Side-chain replacements in a nanobody against a flagellar chaperone

Charged and polar side chains give up their water at a cost, which a binder must repay with well-placed partners. That was the problem posed by a helical site mixing acids, bases and leucines on the flagellar biosynthesis/type III secretory pathway chaperone of Celerinatantimonas, represented here by what may be a single domain. All structures and binding effects below were predicted by computation, and none was measured.

Target: MLESLLTQQQQLLEKLMQALQEEQQVLAERNIDGINAIAQQKNILLEQLNENDHLIEAHPKRQLLTSEPQLIAKRKQLTKMLSVCQQANTINGRIIKASSEEVEKLAHQMNHLMQQTSMTYDKAGRQHTASRHGKSFKA

Starting nanobody: QVQLVESGGGLVQAGGSLRLSCAASGIDISSLDMAWYRQDPGKQRALVARITSGGSTDYDDSVKGRFTISRDNAKNTVHLQMNSLKPEDTAVYYCNAFTYLRDRHYWGQGTQVTVSS

Predicted structure:
């Protein structure tokens, strides 16, 4: 059963890598609906990865991950896959931030020109508010 | 990023008590083994107390009966209650988390405990 949990982890990481690659494409196209859809997909995959992490860490034979050669090799493979996902996510996060800042600057210039009768300051113009409940991938 | 932040250290008279706390962020400790280590000047870190994800505890012989490790998974914290402190307990105390999936220890920055005679 431990090996099947590790296989499931690998499959989830492969799906996450694919989602991160698709995210890069929709960012290049400036496809706002696509960006939002990918963000939701990423969150679902991260929740599934976190749940599977818990199952692995609670497994009665989890000690084999540090002592059994075949499981050590698989664990190291999963760690490298996660690192690649983290790097891709960081790159995509920087692209998202730069794009949001550009849009925000344009909106500010437009508001200046149109003479605001009231100021509504809304920092929630960003799509997600980080929910800080433990482990997750973060953009 | 995973962070472990210790608090509750300080100066205390022999026979006194301290309660160390470790707050974790960026990692959910509920499935992890947690521990407290100590470091004396010029020595390697040594295990003081360990608590598994299932709640089983293990202690160095020198602290059995005086120290108690506990976890609060809902608050993502681990504690070390230190009673009947002796000058020999003087050290820097570190919070530690271990994950089998990563074969990795995470460490806090440490908190100084000084017990005066």
């Amino acid at each position: 059963m431990l090996e099947s949990l590790l296989t499931q982890q690998q499959q989830l990481l492969e799906k996450l890598m694919q989602a991160l690659q698709e995210e890069q494409q929709v960012l290049a196209e400036r496809n706002i609906d696509g960006i939002n859809a990918i963000a939701q997909q990423k969150n679902i995959l991260l929740e599934q990865l976190n749940e599977n992490d818990h199952l692995i860490e609670a497994h009665p034979k989890r000690q084999l991950l540090t002592s059994e050669p075949q499981l050590i090799a698989k664990r190291k493979q999963l760690t490298k896959m996660l690192s690649v996902c983290q790097q891709a996510n960081t790159i995509n996060g920087r692209i998202i931030k730069a794009s949001s800042e550009e849009v925000e600057k344009l909106a500010h210039q437009m508001n200046h020109l149109m003479q605001q009768t009231s100021m509504t300051y809304d920092k929630a113009g960003r799509q997600h508010t980080a929910s800080r409940h433990g482990k997750s991938f973060k953009a | 990023q995973v962070q472990l932040v210790e608090s509750g250290g300080g100066l205390v008279q022999a026979g006194g008590s301290l309660r160390l706390s470790c707050a974790a962020s960026g990692i959910d400790i509920s499935s992890l083994d947690m521990a407290w280590y100590r470091q004396d000047p010029g020595k390697q870190r040594a295990l003081v107390a360990r608590i598994t994800s299932g709640g089983s505890t293990d202690y160095d012989d020198s602290v059995k009966g005086r120290f108690t490790i506990s976890r609060d998974n809902a608050k993502n914290t681990v504690h070390l209650q230190m009673n009947s402190l002796k000058p020999e307990d003087t050290a820097v105390y570190y919070c530690n988390a271990f994950t089998y999936l990563r074969d990795r220890h995470y460490w806090g920055q440490g908190t100084q405990v000084t017990v005066s005679s």

Residues are numbered sequentially along each chain, not by an antibody convention. Replacements always belong to the nanobody, and CDR1 to CDR3 are its binding loops. Each mutant was made from the running best, initially the starting design, and compared with it.

1. Ser30→Arg replaced a CDR1 serine that only grazed the target's His54. Predicted binding was essentially unchanged, and the starting design was retained. The arginine formed a salt bridge with the target's Glu51 and both hydrogen-bonded to and packed against His54, but the pose shifted and these contacts brought no net gain.

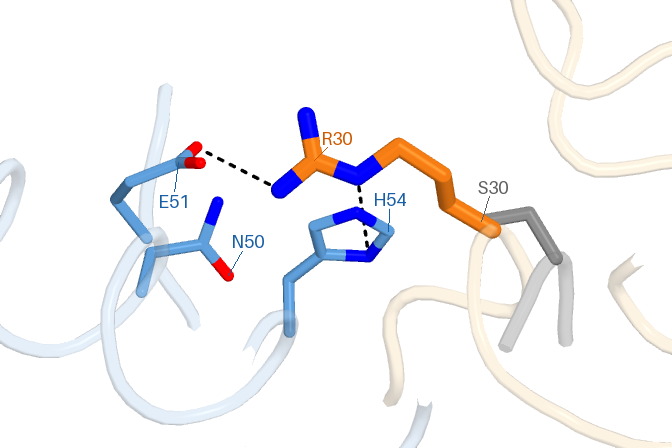
Ser30→Arg beside the target's Asn50, Glu51 and His54, with the old side chain gray, the new one orange and target residues blue. In every panel, a dashed line is a polar contact in that particular model; the description keeps to bonds found in a majority of the models.

2. Gly26→Tyr/Tyr100→His/Asp103→Glu altered a CDR1 glycine without steady contacts and two CDR3 residues. Tyr100 had rested on the target's Arg62 and Gln63, its backbone hydrogen-bonded to Glu57, while Asp103 had touched Thr66 and paired with Arg75. The mutant was a far poorer predicted binder. No reliable pose emerged, so its contacts could not be examined.

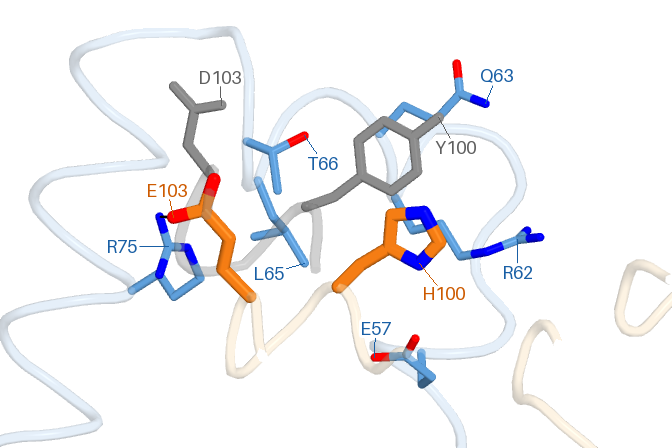
Tyr100→His and Asp103→Glu near the target's Glu57, Arg62, Gln63, Thr66 and Arg75.

3. Ser30→Gly/Tyr100→Trp/Leu101→Arg changed the same serine and tyrosine, plus a leucine that lay against the target's Asp53 and Ile56 and made a backbone hydrogen bond to Glu57. Predicted binding weakened greatly, and the pose was uncertain. A larger ring or a charge beside Ile56 may have been hard to accommodate.

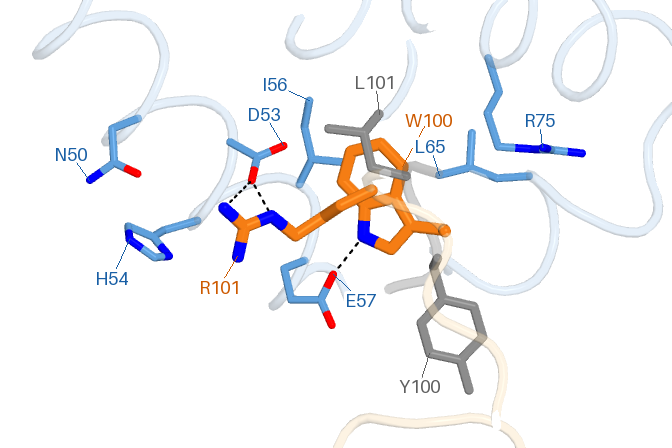
Tyr100→Trp and Leu101→Arg near the target's Asp53, Ile56 and Glu57.

4. In Ser30→Asn/Leu32→Phe/Tyr100→Asn, the serine and tyrosine were exchanged along with a CDR1 leucine that leaned on the target's Glu57. This mutant was predicted to bind much more weakly and could not be placed with confidence. Asparagine lacks tyrosine's broad packing face, though either accompanying change could also have mattered.

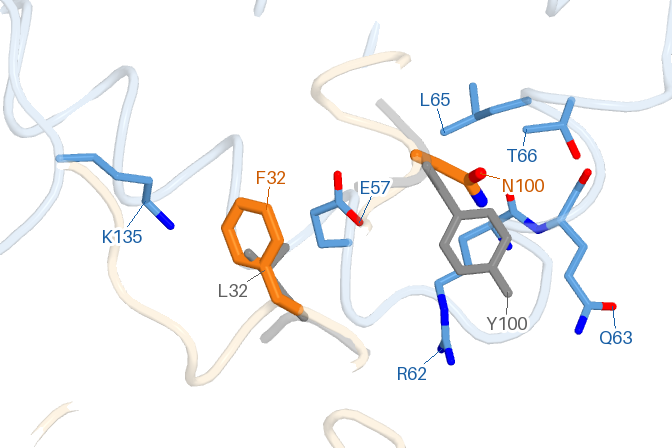
Tyr100→Asn and Leu32→Phe, overlaid on the earlier pose near the target's Glu57, Arg62 and Gln63.

5. Ser30→Arg/Ser31→Asn/Gly54→Ala replaced two serines at the target's His54, to which Ser31 was hydrogen-bonded, and a CDR2 glycine with no steady partner. The mutant was predicted to bind more tightly and became the running best. Arg30 again paired with the target's Glu51, while Asn31 hydrogen-bonded to Asn50 and the His54 backbone and packed on Asp53. The nanobody's Ser53 gained hydrogen bonds, its Asp28 left the histidine, and Ala54 made no steady contact. Since Arg30 alone had been neutral, the gain probably required a companion, plausibly Asn31, whose amide can both donate and accept hydrogen bonds.

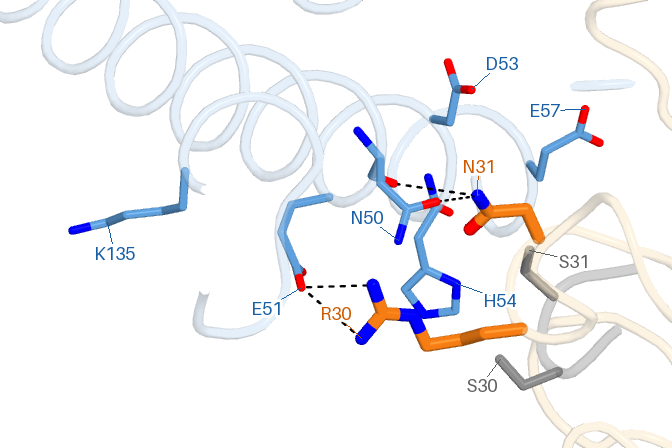
Ser31→Asn and Ser30→Arg beside the target's Asn50, Glu51, Asp53 and His54.

6. Asp28→Ile removed a CDR1 carboxylate that was now hydrogen-bonded to the target's Asn50. The result was a poorer predicted binder. The pose shifted, and Ile28 met the target's Gln116 through packing and a backbone hydrogen bond. These apparently did not compensate for the lost polar link, which a hydrocarbon side chain cannot make.

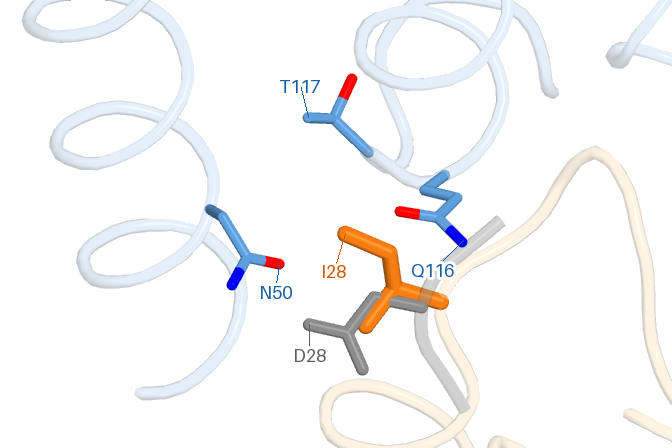
Asp28→Ile, with the old binder overlaid on the new pose, near the target's Asn50 and Gln116.

7. Phe98→Tyr/Thr99→Ser/Leu101→Met fell within CDR3. Phe98 had brushed the target's Thr66, Thr99 had hydrogen-bonded to Glu57, and Leu101 had packed on Ile56 with its backbone bonded to Glu57. Tighter binding was predicted, making this the running best. Tyr98 and Ser99 behaved like their predecessors, but Met101 kept the leucine's contacts and also reached the target's Leu6, Leu65, Arg75 and Leu78. Its flexible, unbranched chain probably filled this largely hydrophobic pocket better, although it was not tested alone. Asn31 gained a hydrogen bond to the target's Asp53, while Asp103 lost its salt bridge in this model.

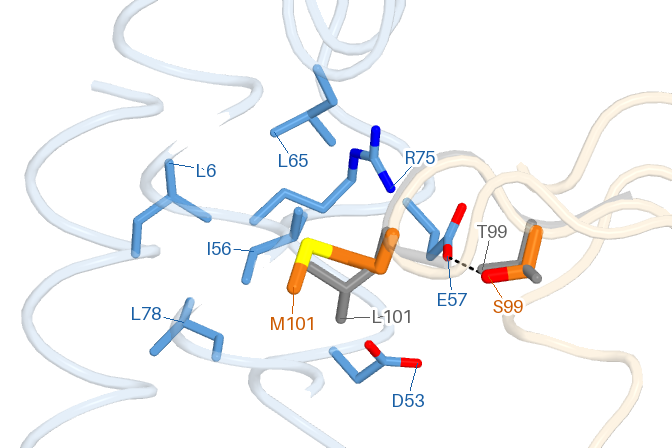
Leu101→Met and Thr99→Ser among the target's Leu6, Ile56, Glu57, Leu65 and Leu78.

8. Asn31→Ser/Tyr100→Ile/Arg102→Tyr affected Asn31's hydrogen bonds to the target's Asn50, Asp53 and His54, Tyr100's packing on Arg62 and Gln63, and an Arg102 salt bridge, here with Glu57. Predicted binding fell sharply, leaving no trustworthy pose. With an amide, a ring and a charge all replaced, the cause could not be isolated.

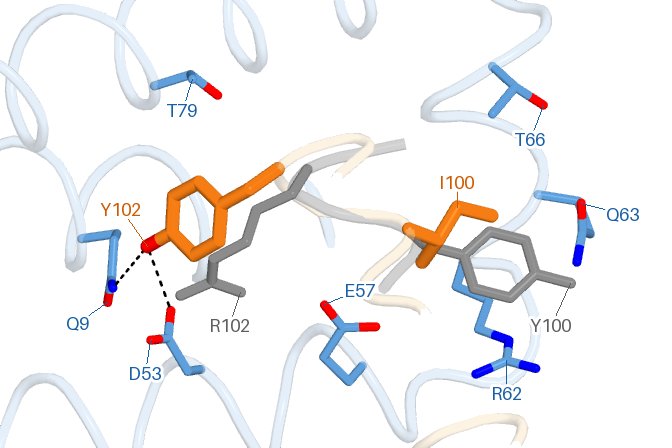
Arg102→Tyr and Tyr100→Ile near the target's Asp53, Glu57, Arg62 and Gln63.

9. Arg30→Gly removed the side chain that paired with the target's Glu51 and lay against His54. Much weaker binding was predicted. Glycine made no steady contact, Asn31 stopped packing on the target's Asp53, and the nanobody's Ser53 lost its hydrogen bonds. Arginine, neutral when first introduced, now seemed to support its neighbors, although glycine's flexibility may also have loosened the loop.

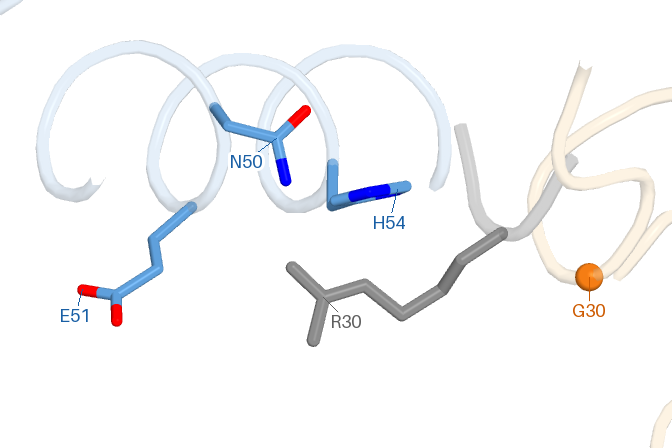
Arg30→Gly beside the target's Asn50, Glu51 and His54.

10. Met34→Val changed a CDR1 residue with no steady target contact. The mutant proved a better predicted binder and was carried forward. Valine made no contact either, but the nanobody's Ser53 traded its hydrogen bonds to the target's Glu57 and Arg62 for one to His54 and packing on Glu57 and Ala58. An indirect adjustment of the loops was possible, but the contacts did not establish the reason.

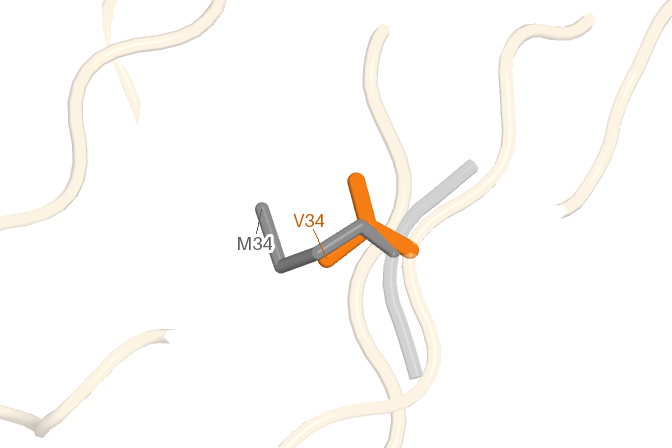
Met34→Val, with no target residue close enough to be drawn.

11. Thr52→Val/Ser53→Arg/Tyr100→Lys combined the tyrosine with two CDR2 positions: Thr52, which skimmed the target's Arg62, and Ser53, nestled against His54, Glu57 and Ala58. This was a far poorer predicted binder, without a dependable pose. Lysine may have been repelled by the target's Arg62, or arginine may have crowded the serine's site.

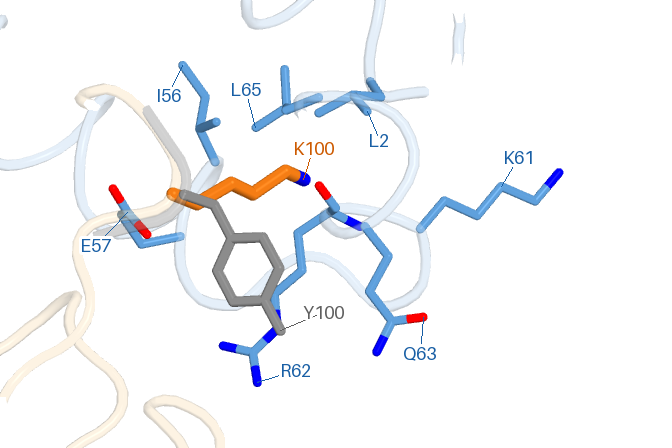
Tyr100→Lys, overlaid on the earlier pose near the target's Glu57, Lys61, Arg62 and Gln63.

12. Ser99→Ala/Arg102→Tyr/Asp103→Ser replaced CDR3 residues that, in the running best's current model, hydrogen-bonded to the target's Glu57 and formed salt bridges with Asp53 and Arg75, respectively. The mutant was predicted to bind far more weakly. It adopted a different pose, with Ser103 hydrogen-bonded to the target's Gln86 and the other new residues barely engaged. Together, the original polar groups had probably held the loop in register.

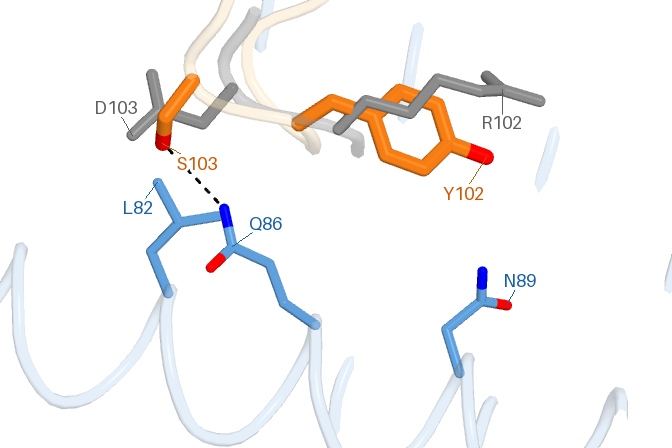
Asp103→Ser and Arg102→Tyr, with the old binder overlaid on the new pose, near the target's Leu82, Gln86 and Asn89.

13. Gly26→Asp added a charge at a position lacking steady contacts. It made no appreciable difference to predicted binding and was not kept. The aspartate found no partner, consistent with a peripheral location, although the nanobody's Ser53 lost its hydrogen bond to the target's His54.

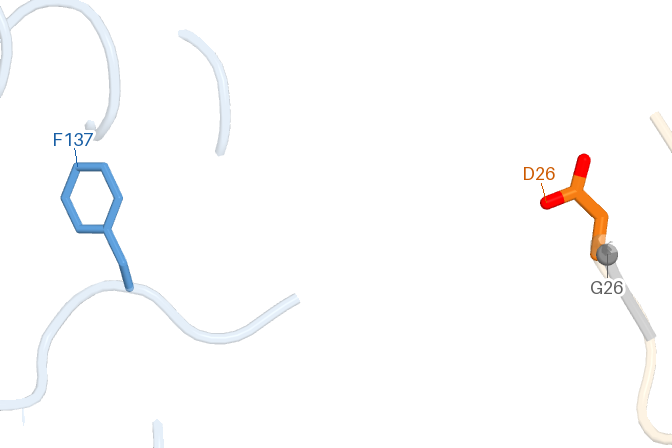
Gly26→Asp near the target's Phe137.

14. Asn31→Arg replaced the amide hydrogen-bonded to the target's Asn50, Asp53 and His54 backbone. A far poorer predicted binder resulted. Arg31 merely packed on His54, while Asp28 and Arg30 lost their bonds to the target's Asn50 and Glu51. Despite the nearby acids, this position seemed to need a compact polar group more than a long cation.

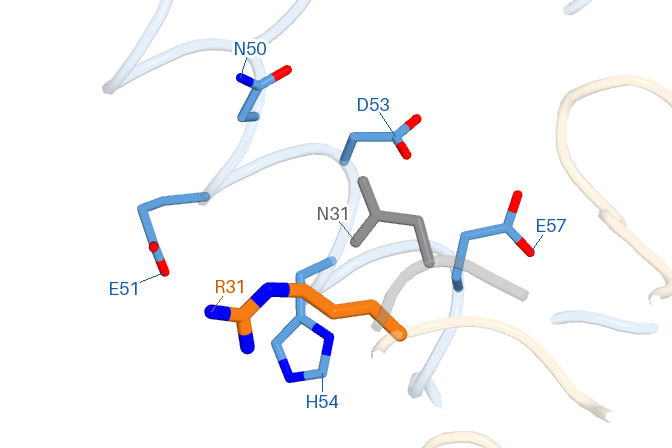
Asn31→Arg beside the target's Asn50, Glu51, Asp53 and His54.

15. Asp28→His/Ala54→Leu/Tyr100→Arg changed residues lying against the target's Asn50, Ala58 and the Arg62–Gln63 pair, respectively. Predicted binding was greatly weakened, and no convincing pose was found. Like charges at Arg100 and the target's Arg62 offered one possible explanation, and leucine's bulk another.

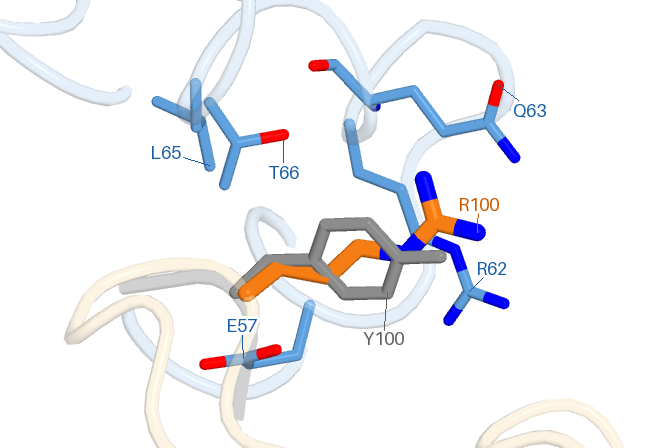
Tyr100→Arg, overlaid on the earlier pose near the target's Glu57, Arg62 and Gln63.

16. Ile27→Leu/Arg30→Asn/Asp103→Gly altered a CDR1 residue without steady contacts and the partners of the target's Glu51 and Arg75. The mutant was predicted to bind more weakly. Leu27 remained unengaged, and Asn30 and Gly103 only brushed the target's His54 and Arg75. The loss of both salt bridges probably outweighed small gains nearby.

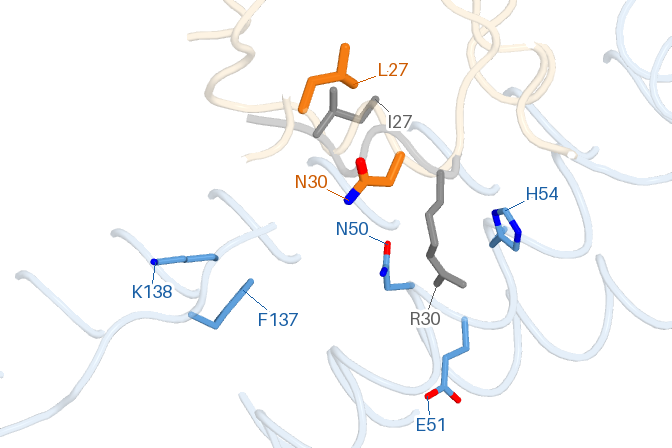
Arg30→Asn and Ile27→Leu near the target's Glu51, His54 and Phe137.

17. Gly26→Phe/Tyr98→Arg/Tyr100→Arg replaced the peripheral glycine, a tyrosine grazing the target's Thr66, and the tyrosine on Arg62 and Gln63. Far weaker binding was predicted, with the pose unresolved. Every mutant lacking Tyr100 had behaved this way, which suggested that this residue mattered, although it was never replaced alone.

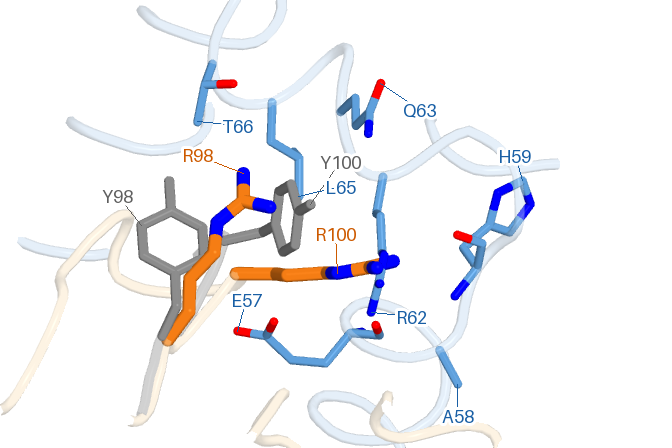
Tyr100→Arg and Tyr98→Arg, overlaid on the earlier pose near the target's Arg62, Gln63 and Thr66.

18. Asp28→Ile/Ala54→Tyr/Met101→Tyr exchanged the residues at the target's Asn50, Ala58 and leucine-lined pocket. The mutant was a much poorer predicted binder. The pose shifted, Ile28 scarcely touched the target, and Arg30 lost its contacts. Tyr54 reached the target's Pro60 and Gln63, while Tyr101 hydrogen-bonded to Asp53 but missed Leu6, Arg75 and Leu78. A rigid ring may have fitted the pocket poorly, though Asp28→Ile had already been unfavorable alone.

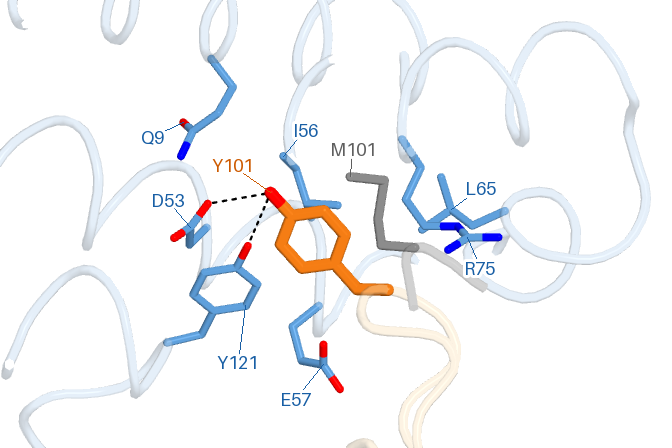
Met101→Tyr near the target's Asp53, Ile56, Glu57 and Leu65.

The best design overall was mutant 10, carrying Ser30→Arg/Ser31→Asn/Met34→Val/Gly54→Ala/Phe98→Tyr/Thr99→Ser/Leu101→Met. It was predicted to bind far more tightly than the starting nanobody, with a confidently modelled interface.

Final nanobody: QVQLVESGGGLVQAGGSLRLSCAASGIDIRNLDVAWYRQDPGKQRALVARITSAGSTDYDDSVKGRFTISRDNAKNTVHLQMNSLKPEDTAVYYCNAYSYMRDRHYWGQGTQVTVSS

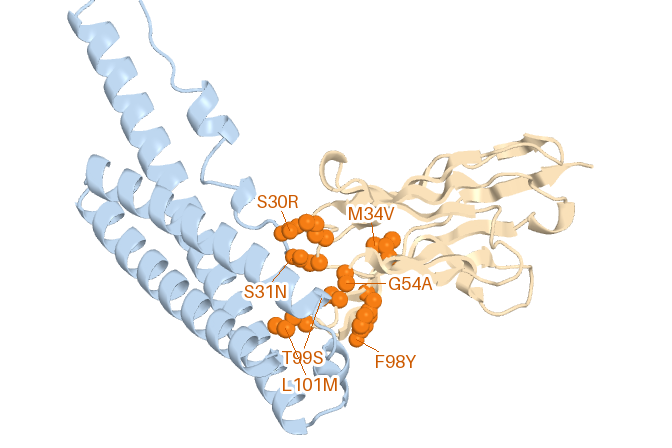
The final complex, with the target pale blue, the nanobody pale orange and side chains differing from the start as orange spheres.

For this target, the predictions favored a hydrophobic anchor surrounded by matched polar groups. In CDR3, flexible Met101 filled the pocket of the target's Leu6, Ile56, Leu65 and Leu78, and Tyr100 lay on Arg62 and Gln63. The backbones of both, along with Ser99, hydrogen-bonded to the target's Glu57, while Arg102 and Asp103 complemented Asp53 and Arg75. In CDR1, the preferred set was Asp28 for the target's Asn50, Arg30 for Glu51 and His54, and a compact amide at 31. Asp33 paired with the target's Arg62 throughout the starting and final models, and Val34 helped without touching the target. Small residues at CDR2 positions 53 and 54 sat against the target's Ala58.

The predictions argued against arginine at 31, glycine at 30 once its neighbors were in place, and isoleucine at 28. Less directly, they disfavored replacing Tyr100, enlarging the small CDR2 residues, putting a ring or charge at 101, or stripping CDR3 of its salt bridges.